# Side chains at the interface: a minibinder for ribonuclease P/MRP subunit 14

The target is the ribonuclease P/MRP 14 subunit from Sparidae: MSPADKKDKPADYQRVVLKNASPYHYMKVCLVLEDESTRLSAVDLKQFIISGLKSLYGEVGAALTFDLLKYDEDTLTAFLRVNSRGLVKLWSSLTLLGSYQNQACAFRVLQVSPFLLALTGNSRELQLD

The starting binder has 63 residues: GYREQLEELREVLRRALAKYAGDPARLMRILEEINELRMKAFVGEEDVSEEIREFIRRYLENQ

This is the structural model for those sequences.
Amino acid sequence: MSPADKKDKPADYQRVVLKNASPYHYMKVCLVLEDESTRLSAVDLKQFIISGLKSLYGEVGAALTFDLLKYDEDTLTAFLRVNSRGLVKLWSSLTLLGSYQNQACAFRVLQVSPFLLALTGNSRELQLD
Amino acid sequence: GYREQLEELREVLRRALAKYAGDPARLMRILEEINELRMKAFVGEEDVSEEIREFIRRYLENQ
């Protein structure tokens, strides 16, 4: 990318440069299980997601790094961050996970965005204690 | 059951990932559609076999 060769309007140049840099994507997801009383710790949830990556993409996929930014164990709602290059891998693995400890389940993908604040719709979901 | 439909969706998604490897915007739309079908099968207890065939026709057989 070489926008510097035609600098007539600095604001337009800055806007183009900023559009090139979205290193992360964020996902808001909810795990739905047949037994609505089932709970997973944050560690349990992350390991479950890793198992899906391994199942679909093998050990290389299991090495995909993602962050669990926020997790509500009562609603099983999670906010995930992943490098943009890994978004499709993570999303496809979440979509295809269908069983947790012999119990049917599915991840409902509520929102996907390069901007974290777009995921909440309500800023209180990101509030700390 | 939905397990058989989920396996078909798994195969269909693998084909789409290979076919559209350079088109992440298209893949994200595909993932939205497949997630919708999975929720219909799992939560709605609907038979989505015809929708899967239509997905194949739309994305995997003819552009």

The site joins a helical surface of the target, including V88, W91, S92, T95 and L96, to strands carrying V32, L33 and C105 through V109. The binder's first helix lies over target L96, while its second runs from target V88 across to the strands.

Structures and outcomes here are computed, not measured: each change is judged by how a structure prediction model rates the interface. Every design is made from the best one so far, the incumbent, and compared with it.

## R to M at position 10, L to V at 31, F to H at 42

Binder R10 rests on target L96, L31 on target V88, W91 and S92, and F42 across target V32 to E34 and A104 to A106. Can smaller side chains do the same work?

The design ranks far lower, and its placement is uncertain. Valine may leave a gap and histidine may be too polar, but their effects cannot be separated.

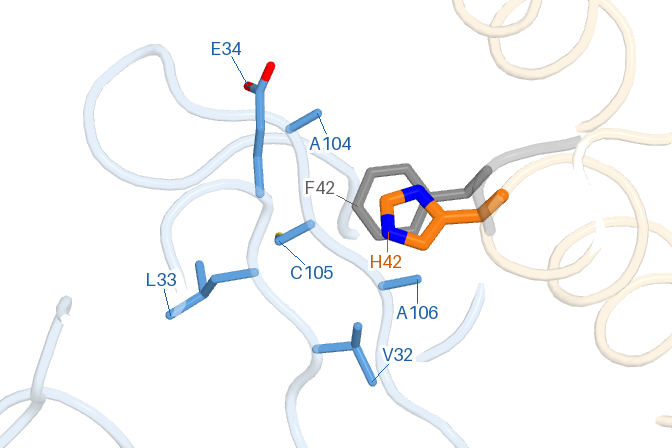
F to H at position 42, old side chain gray and new orange, with target V32 to E34 and A104 to A106 in blue. In every panel, a dashed line is a polar contact in that particular model; the description keeps to bonds found in a majority of the models.

## R to I at position 3, L to D at 13

Binder R3 has no lasting target contact, while L13 lies against target S92 and L96. What happens when one loses a charge and the other gains one?

This pair comes out far behind in the prediction, with no reliable pose. Burying aspartate's charge against a leucine is the likelier cost.

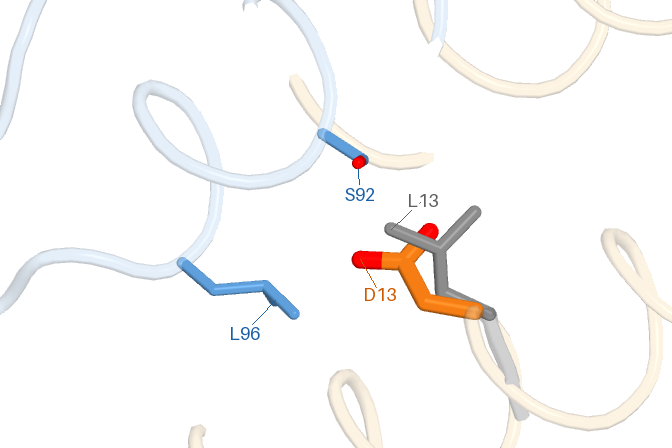
L to D at position 13, overlaid on the incumbent's pose, with target S92 and L96.

## M to I at position 28, G to E at 44

Binder M28 touches target W91, and G44 makes no steady contact. How do these two replacements in the second helix fare?

The design ranks higher and becomes the incumbent. I28 still meets target W91, E44 stays free, and binder R10 gains a hydrogen bond to the backbone of target L96. Isoleucine may offer the ring a firmer surface, or glutamate may steady the helix better than glycine.

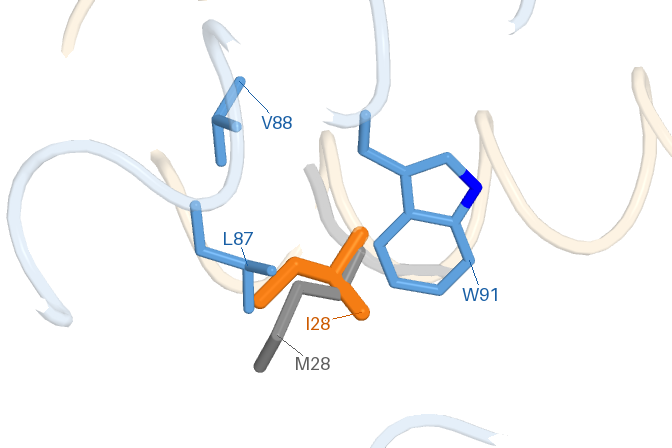
M to I at position 28, with target L87, V88 and W91.

## I to M at position 28, M to I at 39, F to M at 42

Binder I28 meets target W91, M39 lies on target A106 and R108, and F42 covers the patch around target V32 and C105. Are nonpolar residues interchangeable here?

The result ranks lower. M28 reaches target V88 as well as W91, and M42 keeps the ring's partners, but I39 loses target A106. Branching near the backbone may suit position 39 poorly, though either other replacement could contribute.

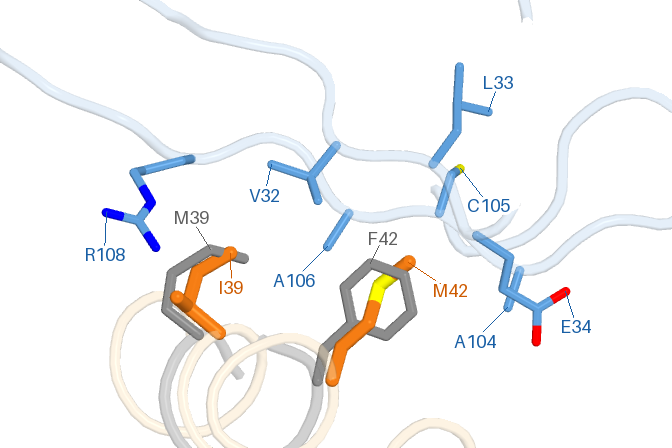
F to M at position 42 and M to I at 39, with target V32 to E34, A104 to A106 and R108.

## R to M at position 10, L to Q at 17

Binder R10 both touches target L96 and bonds to its backbone, while L17 now sits against target S92. What if the first turns nonpolar and the second polar?

The design falls far behind in the prediction. Q17 forms hydrogen bonds to target Y57 and S92, but M10 keeps only the packing, and binder Y2 and R3 let go of target E34. The new bonds may not repay the cost of taking glutamine out of water.

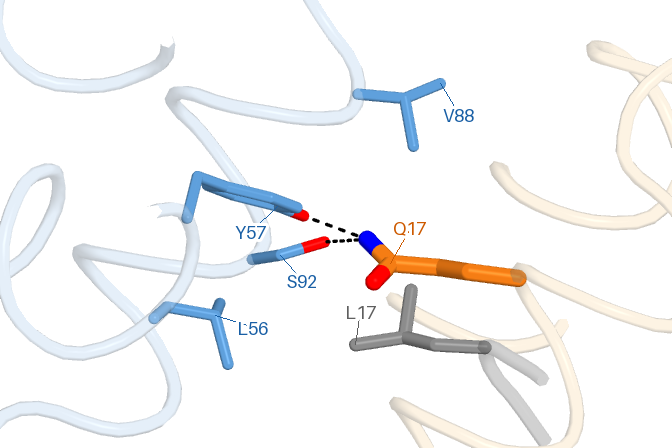
L to Q at position 17, with target L56, Y57, V88 and S92.

## L to F at position 6, R to E at 29, E to R at 32, E to R at 36

Of these binder residues, only E32 has a steady partner in the incumbent, target W91. What do an added ring and three charge reversals bring?

They come out ahead in the prediction, and all four are carried forward. F6 reaches target L96 and G98, R32 lies on target W91, and E29 and R36 stay free. Binder N35 gains a backbone bond to target F107, while Y2 and R3 lose target E34. Added packing may explain the gain, but no replacement is tested alone.

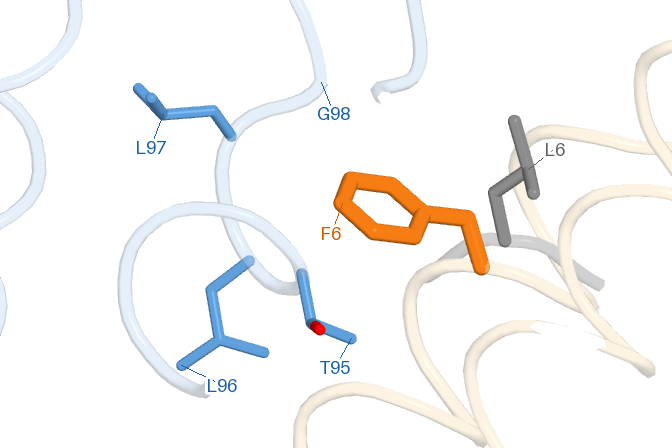
L to F at position 6, with target T95 through G98.

## F to Y at position 6, R to N at 10, R to T at 38

Binder F6 and R10 meet target L96, and R38 hydrogen-bonds to the backbone of target T95, L97 and C105. Can neutral polar groups stand in?

The design ranks far lower and finds no dependable placement. Shortening both arginines at once plausibly leaves nothing to reach that stretch of target backbone.

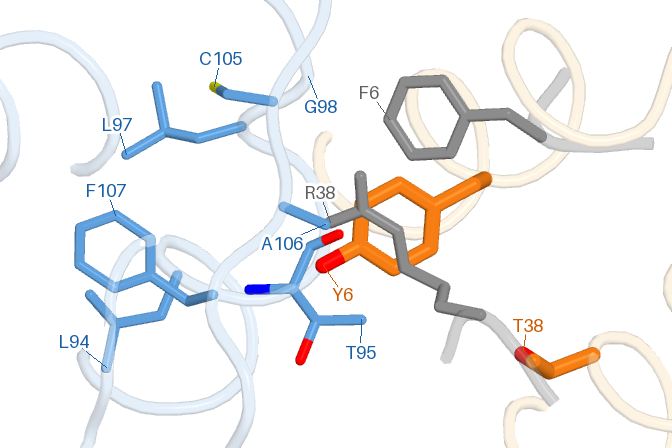
R to T at position 38 and F to Y at 6, overlaid on the incumbent's pose, near target T95, L97, G98 and C105.

## P to E at position 24, L to D at 27, L to T at 31

Binder P24 grazes target V88, L27 presses on it, and L31 spans target V88, W91 and S92. How does this surface take to polar partners?

The prediction puts the design far behind, with its pose unresolved. Target valine and tryptophan probably need the nonpolar cover that the leucines supply.

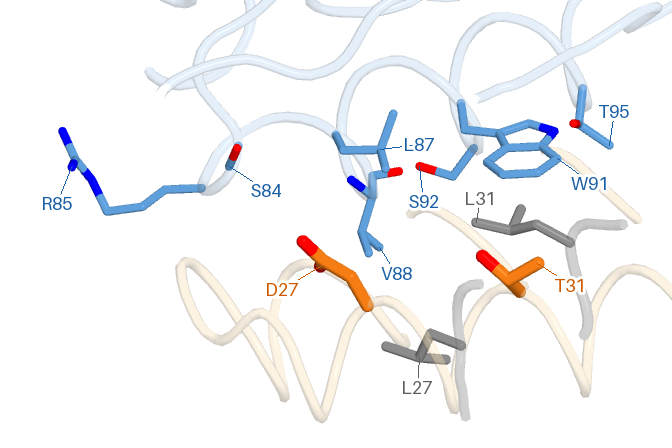
L to T at position 31 and L to D at 27, overlaid on the incumbent's pose, near target V88, W91 and S92.

## L to F at position 27, N to L at 35, M to R at 39

Binder L27 touches target V88, N35 bonds to the backbone of target F107 and V109, and M39 contacts target A106 and R108. What follows from changing all three?

A far lower ranking follows, without a trustworthy pose. Leucine cannot make the amide's hydrogen bonds, and arginine may be repelled by target R108, so several causes are plausible.

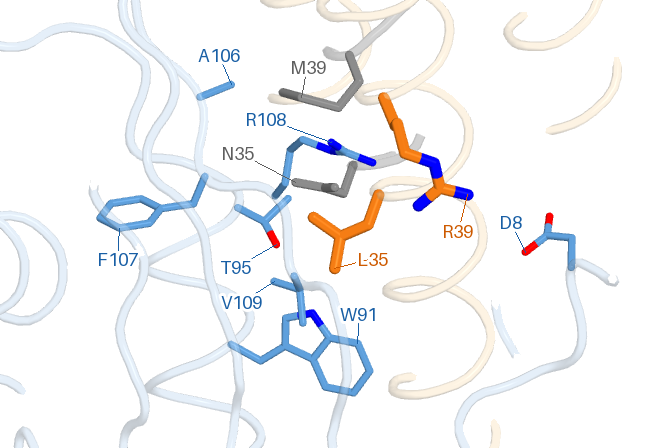
N to L at position 35 and M to R at 39, near target A106 through V109.

## F to V at position 6, R to E at 10, L to I at 13, L to E at 31

Binder F6, R10 and L13 surround target L96, and L31 sits by target V88 and W91. Is there room here for acids and branched side chains?

This design comes out far behind, and the binder shifts. V6 and E10 lose steady contact, I13 only brushes target T95, and E31 hardly reaches target V88. Charges facing nonpolar surfaces probably contribute to the displacement.

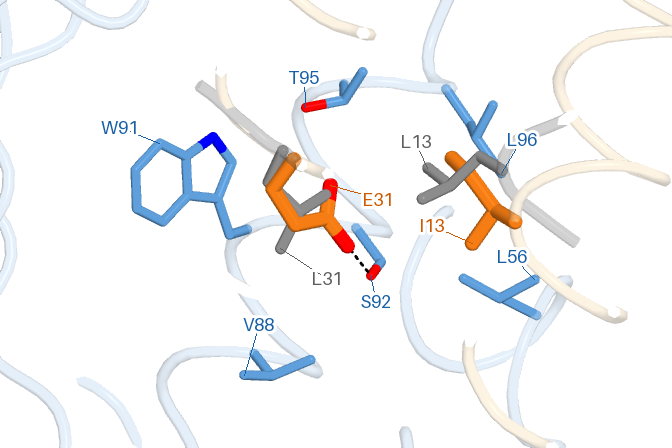
L to E at position 31 and L to I at 13, near target V88, W91, T95 and L96.

## F to L at position 6, L to H at 13, M to V at 39

Binder F6 contacts target L96 and G98, L13 contacts target S92, T95 and L96, and M39 contacts target A106 and R108. What about two smaller residues and a histidine?

The design ranks far lower. The pose moves, and none of the new residues holds a steady contact. Histidine may be too polar for its niche, and valine too short to reach the strand.

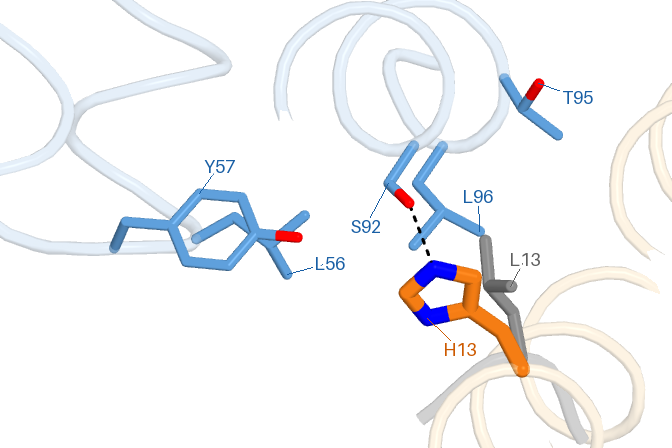
L to H at position 13, near target Y57, S92, T95 and L96.

## R to E at position 10, L to W at 27, R to F at 32

Binder R10 bonds to the backbone of target L96, L27 meets target V88, and R32 meets target W91. How do an acid and two aromatics compare?

They land far behind in the prediction, with no settled pose. Glutamate cannot donate a hydrogen bond to a backbone carbonyl, and tryptophan may crowd target V88.

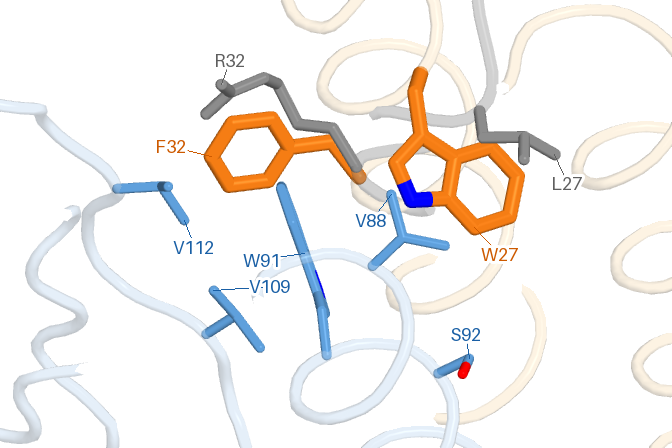
R to F at position 32 and L to W at 27, near target V88, W91 and V109.

## R to K at position 10, P to K at 24, N to L at 35, R to K at 38

Binder R10, N35 and R38 all bond to target backbone, while P24 skims target V88. Is keeping the positive charges enough as the amide goes?

The design ranks far lower and cannot be placed with confidence. Losing N35 is a suspect, as before, though lysine also lacks arginine's broad, flat array of donors.

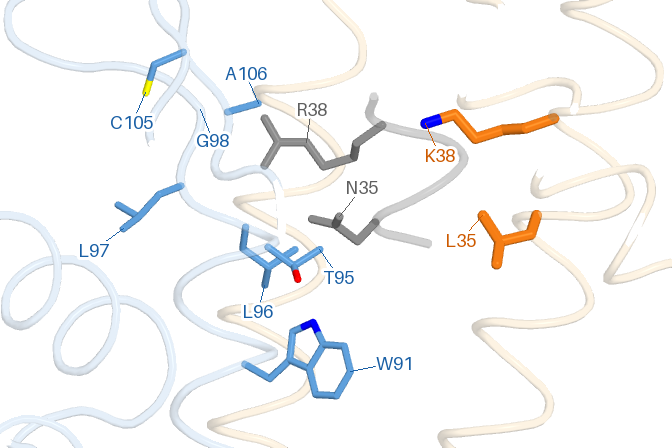
R to K at position 38 and N to L at 35, overlaid on the incumbent's pose, near target W91, T95, L97 and C105.

## R to K at position 10, L to P at 17, I to F at 34

Binder R10 engages target L96, L17 rests on target S92, and I34 just reaches target T95. What do lysine, proline and phenylalanine do here?

They come out far behind, leaving the pose in doubt. Proline, which lacks a backbone NH, may disrupt the first helix, although it does not act alone.

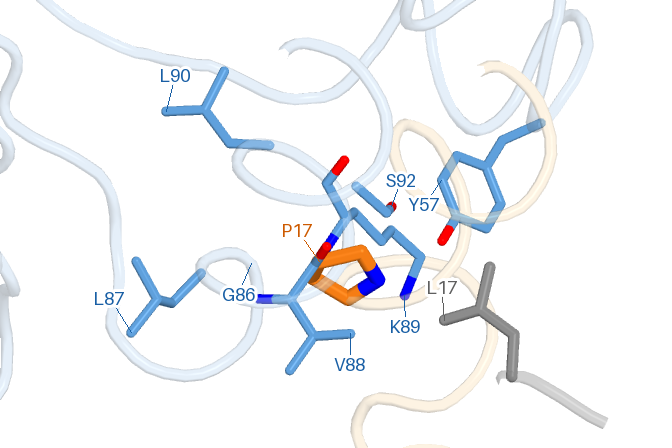
L to P at position 17, overlaid on the incumbent's pose, near target Y57, V88 and S92.

## F to W at position 6, R to S at 10, L to Y at 17

Binder F6 and R10 flank target L96, with L17 on target S92. Does the first helix gain from larger rings on either side of a serine?

The ranking is far lower, and no clear pose emerges. Serine may leave target L96 uncovered, or the rings may not fit; there are no dependable contacts to decide it.

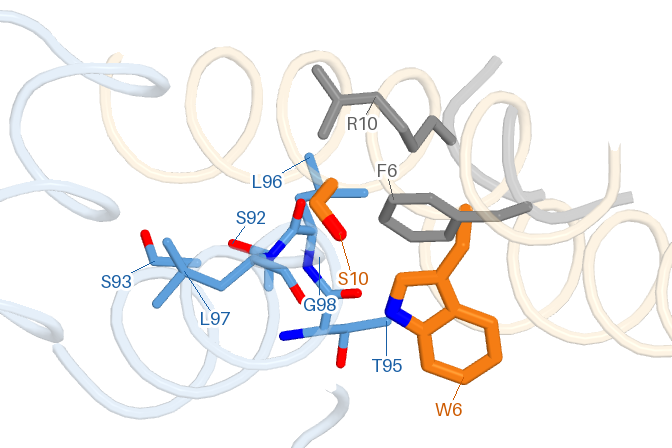
F to W at position 6 and R to S at 10, overlaid on the incumbent's pose, near target S92 and T95 through G98.

## F to L at position 6, R to I at 38, E to G at 45

Binder F6 touches target L96 and G98, R38 bonds to the backbone of target T95, L97 and C105, and loop residue E45 has no steady partner. Where does exchanging them lead?

The design comes out ahead in the prediction and is the new incumbent. L6 and G45 make no lasting contact, and I38 only grazes target T95 and A106. However, binder R10 now bonds to the backbone of target T95, L97 and C105, and binder Y2 regains target E34. One arginine apparently takes over from the other, suggesting that this backbone does not need both.

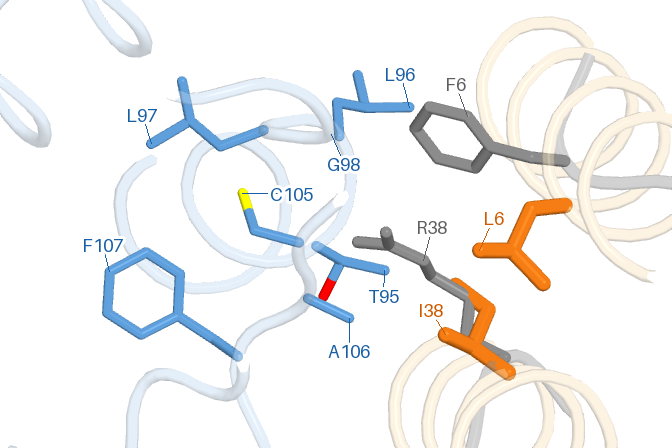
R to I at position 38 and F to L at 6, with target T95 through G98 and C105 through F107.

## R to Y at position 10, R to N at 32, M to L at 39

Binder R10 holds those backbone bonds and covers target L96, R32 lies on target W91, and M39 on target A106 and R108. How much depends on these particular side chains?

The design ranks about level, so the incumbent stays. Each new residue keeps its predecessor's packing partners, although Y10 lacks the backbone bonds and binder I28 loses target V88. Preserved packing may be enough here; the contacts do not explain why the lost bonds cost so little.

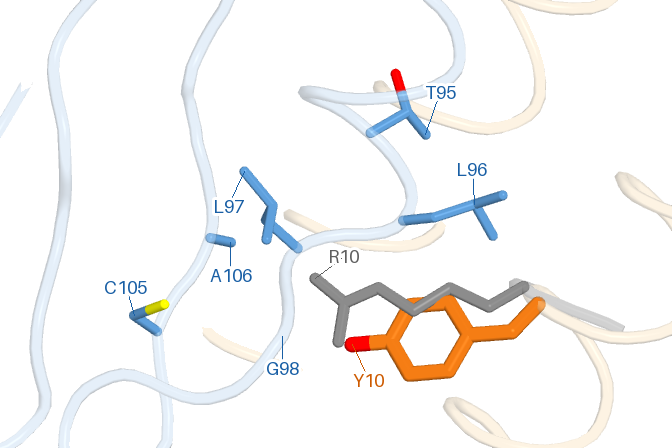
R to Y at position 10, with target T95 through G98, C105 and A106.

## V to A at position 12, A to E at 21, R to E at 36

None of binder V12, A21 and R36 steadily touches the target. Does a more negative binder fare differently?

The prediction is essentially unchanged, and the incumbent is kept. The new residues also stay out of contact, which probably explains the indifference.

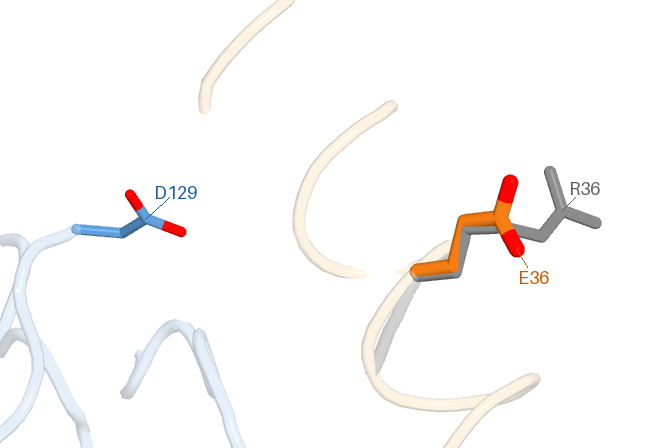
R to E at position 36, with target D129.

## The resulting binder and what the target wants

The best design is the one that introduces I38 and G45, and it ranks far higher than the start, with a confidently predicted interface: GYREQLEELREVLRRALAKYAGDPARLIEILREINRLIMKAFVEGEDVSEEIREFIRRYLENQ

It differs from the start by I28, E29, R32, R36, I38, E44 and G45, with position 6 back at leucine.

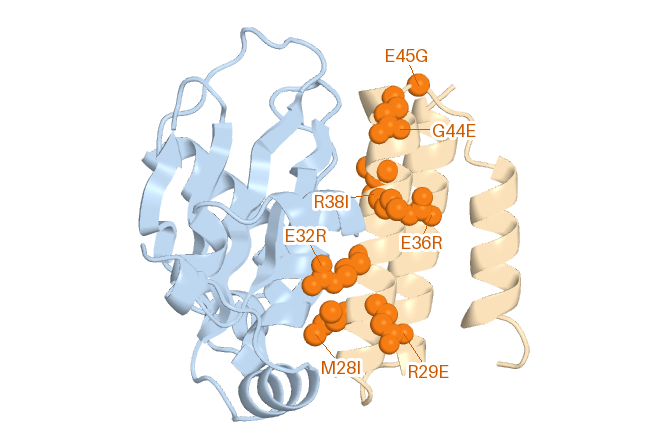
The final complex, target pale blue and binder pale orange, with side chains that differ from the start as orange spheres.

Because the replacements come in groups, preferences at single positions remain inferences. The predictions favor nonpolar cover for the target's helical surface: binder L13 and L17 over target S92, T95 and L96, and binder L27, I28 and L31 around target V88 and W91. Binder position 32 can meet that tryptophan with several polar side chains.

Along the strands, they favor binder N35 bonding to the backbone of target F107 and V109, methionine or leucine at 39 against target A106 and R108, and F42 over the patch around target V32 and C105. Binder position 10 does best with a large side chain on target L96, either arginine or, in the final setting, tyrosine. With R10 present, position 38 can be isoleucine.

The predictions disfavor designs that put polar or charged residues at binder positions 13, 17, 27 or 31, large rings at 27, proline in the first helix, or leucine in place of N35.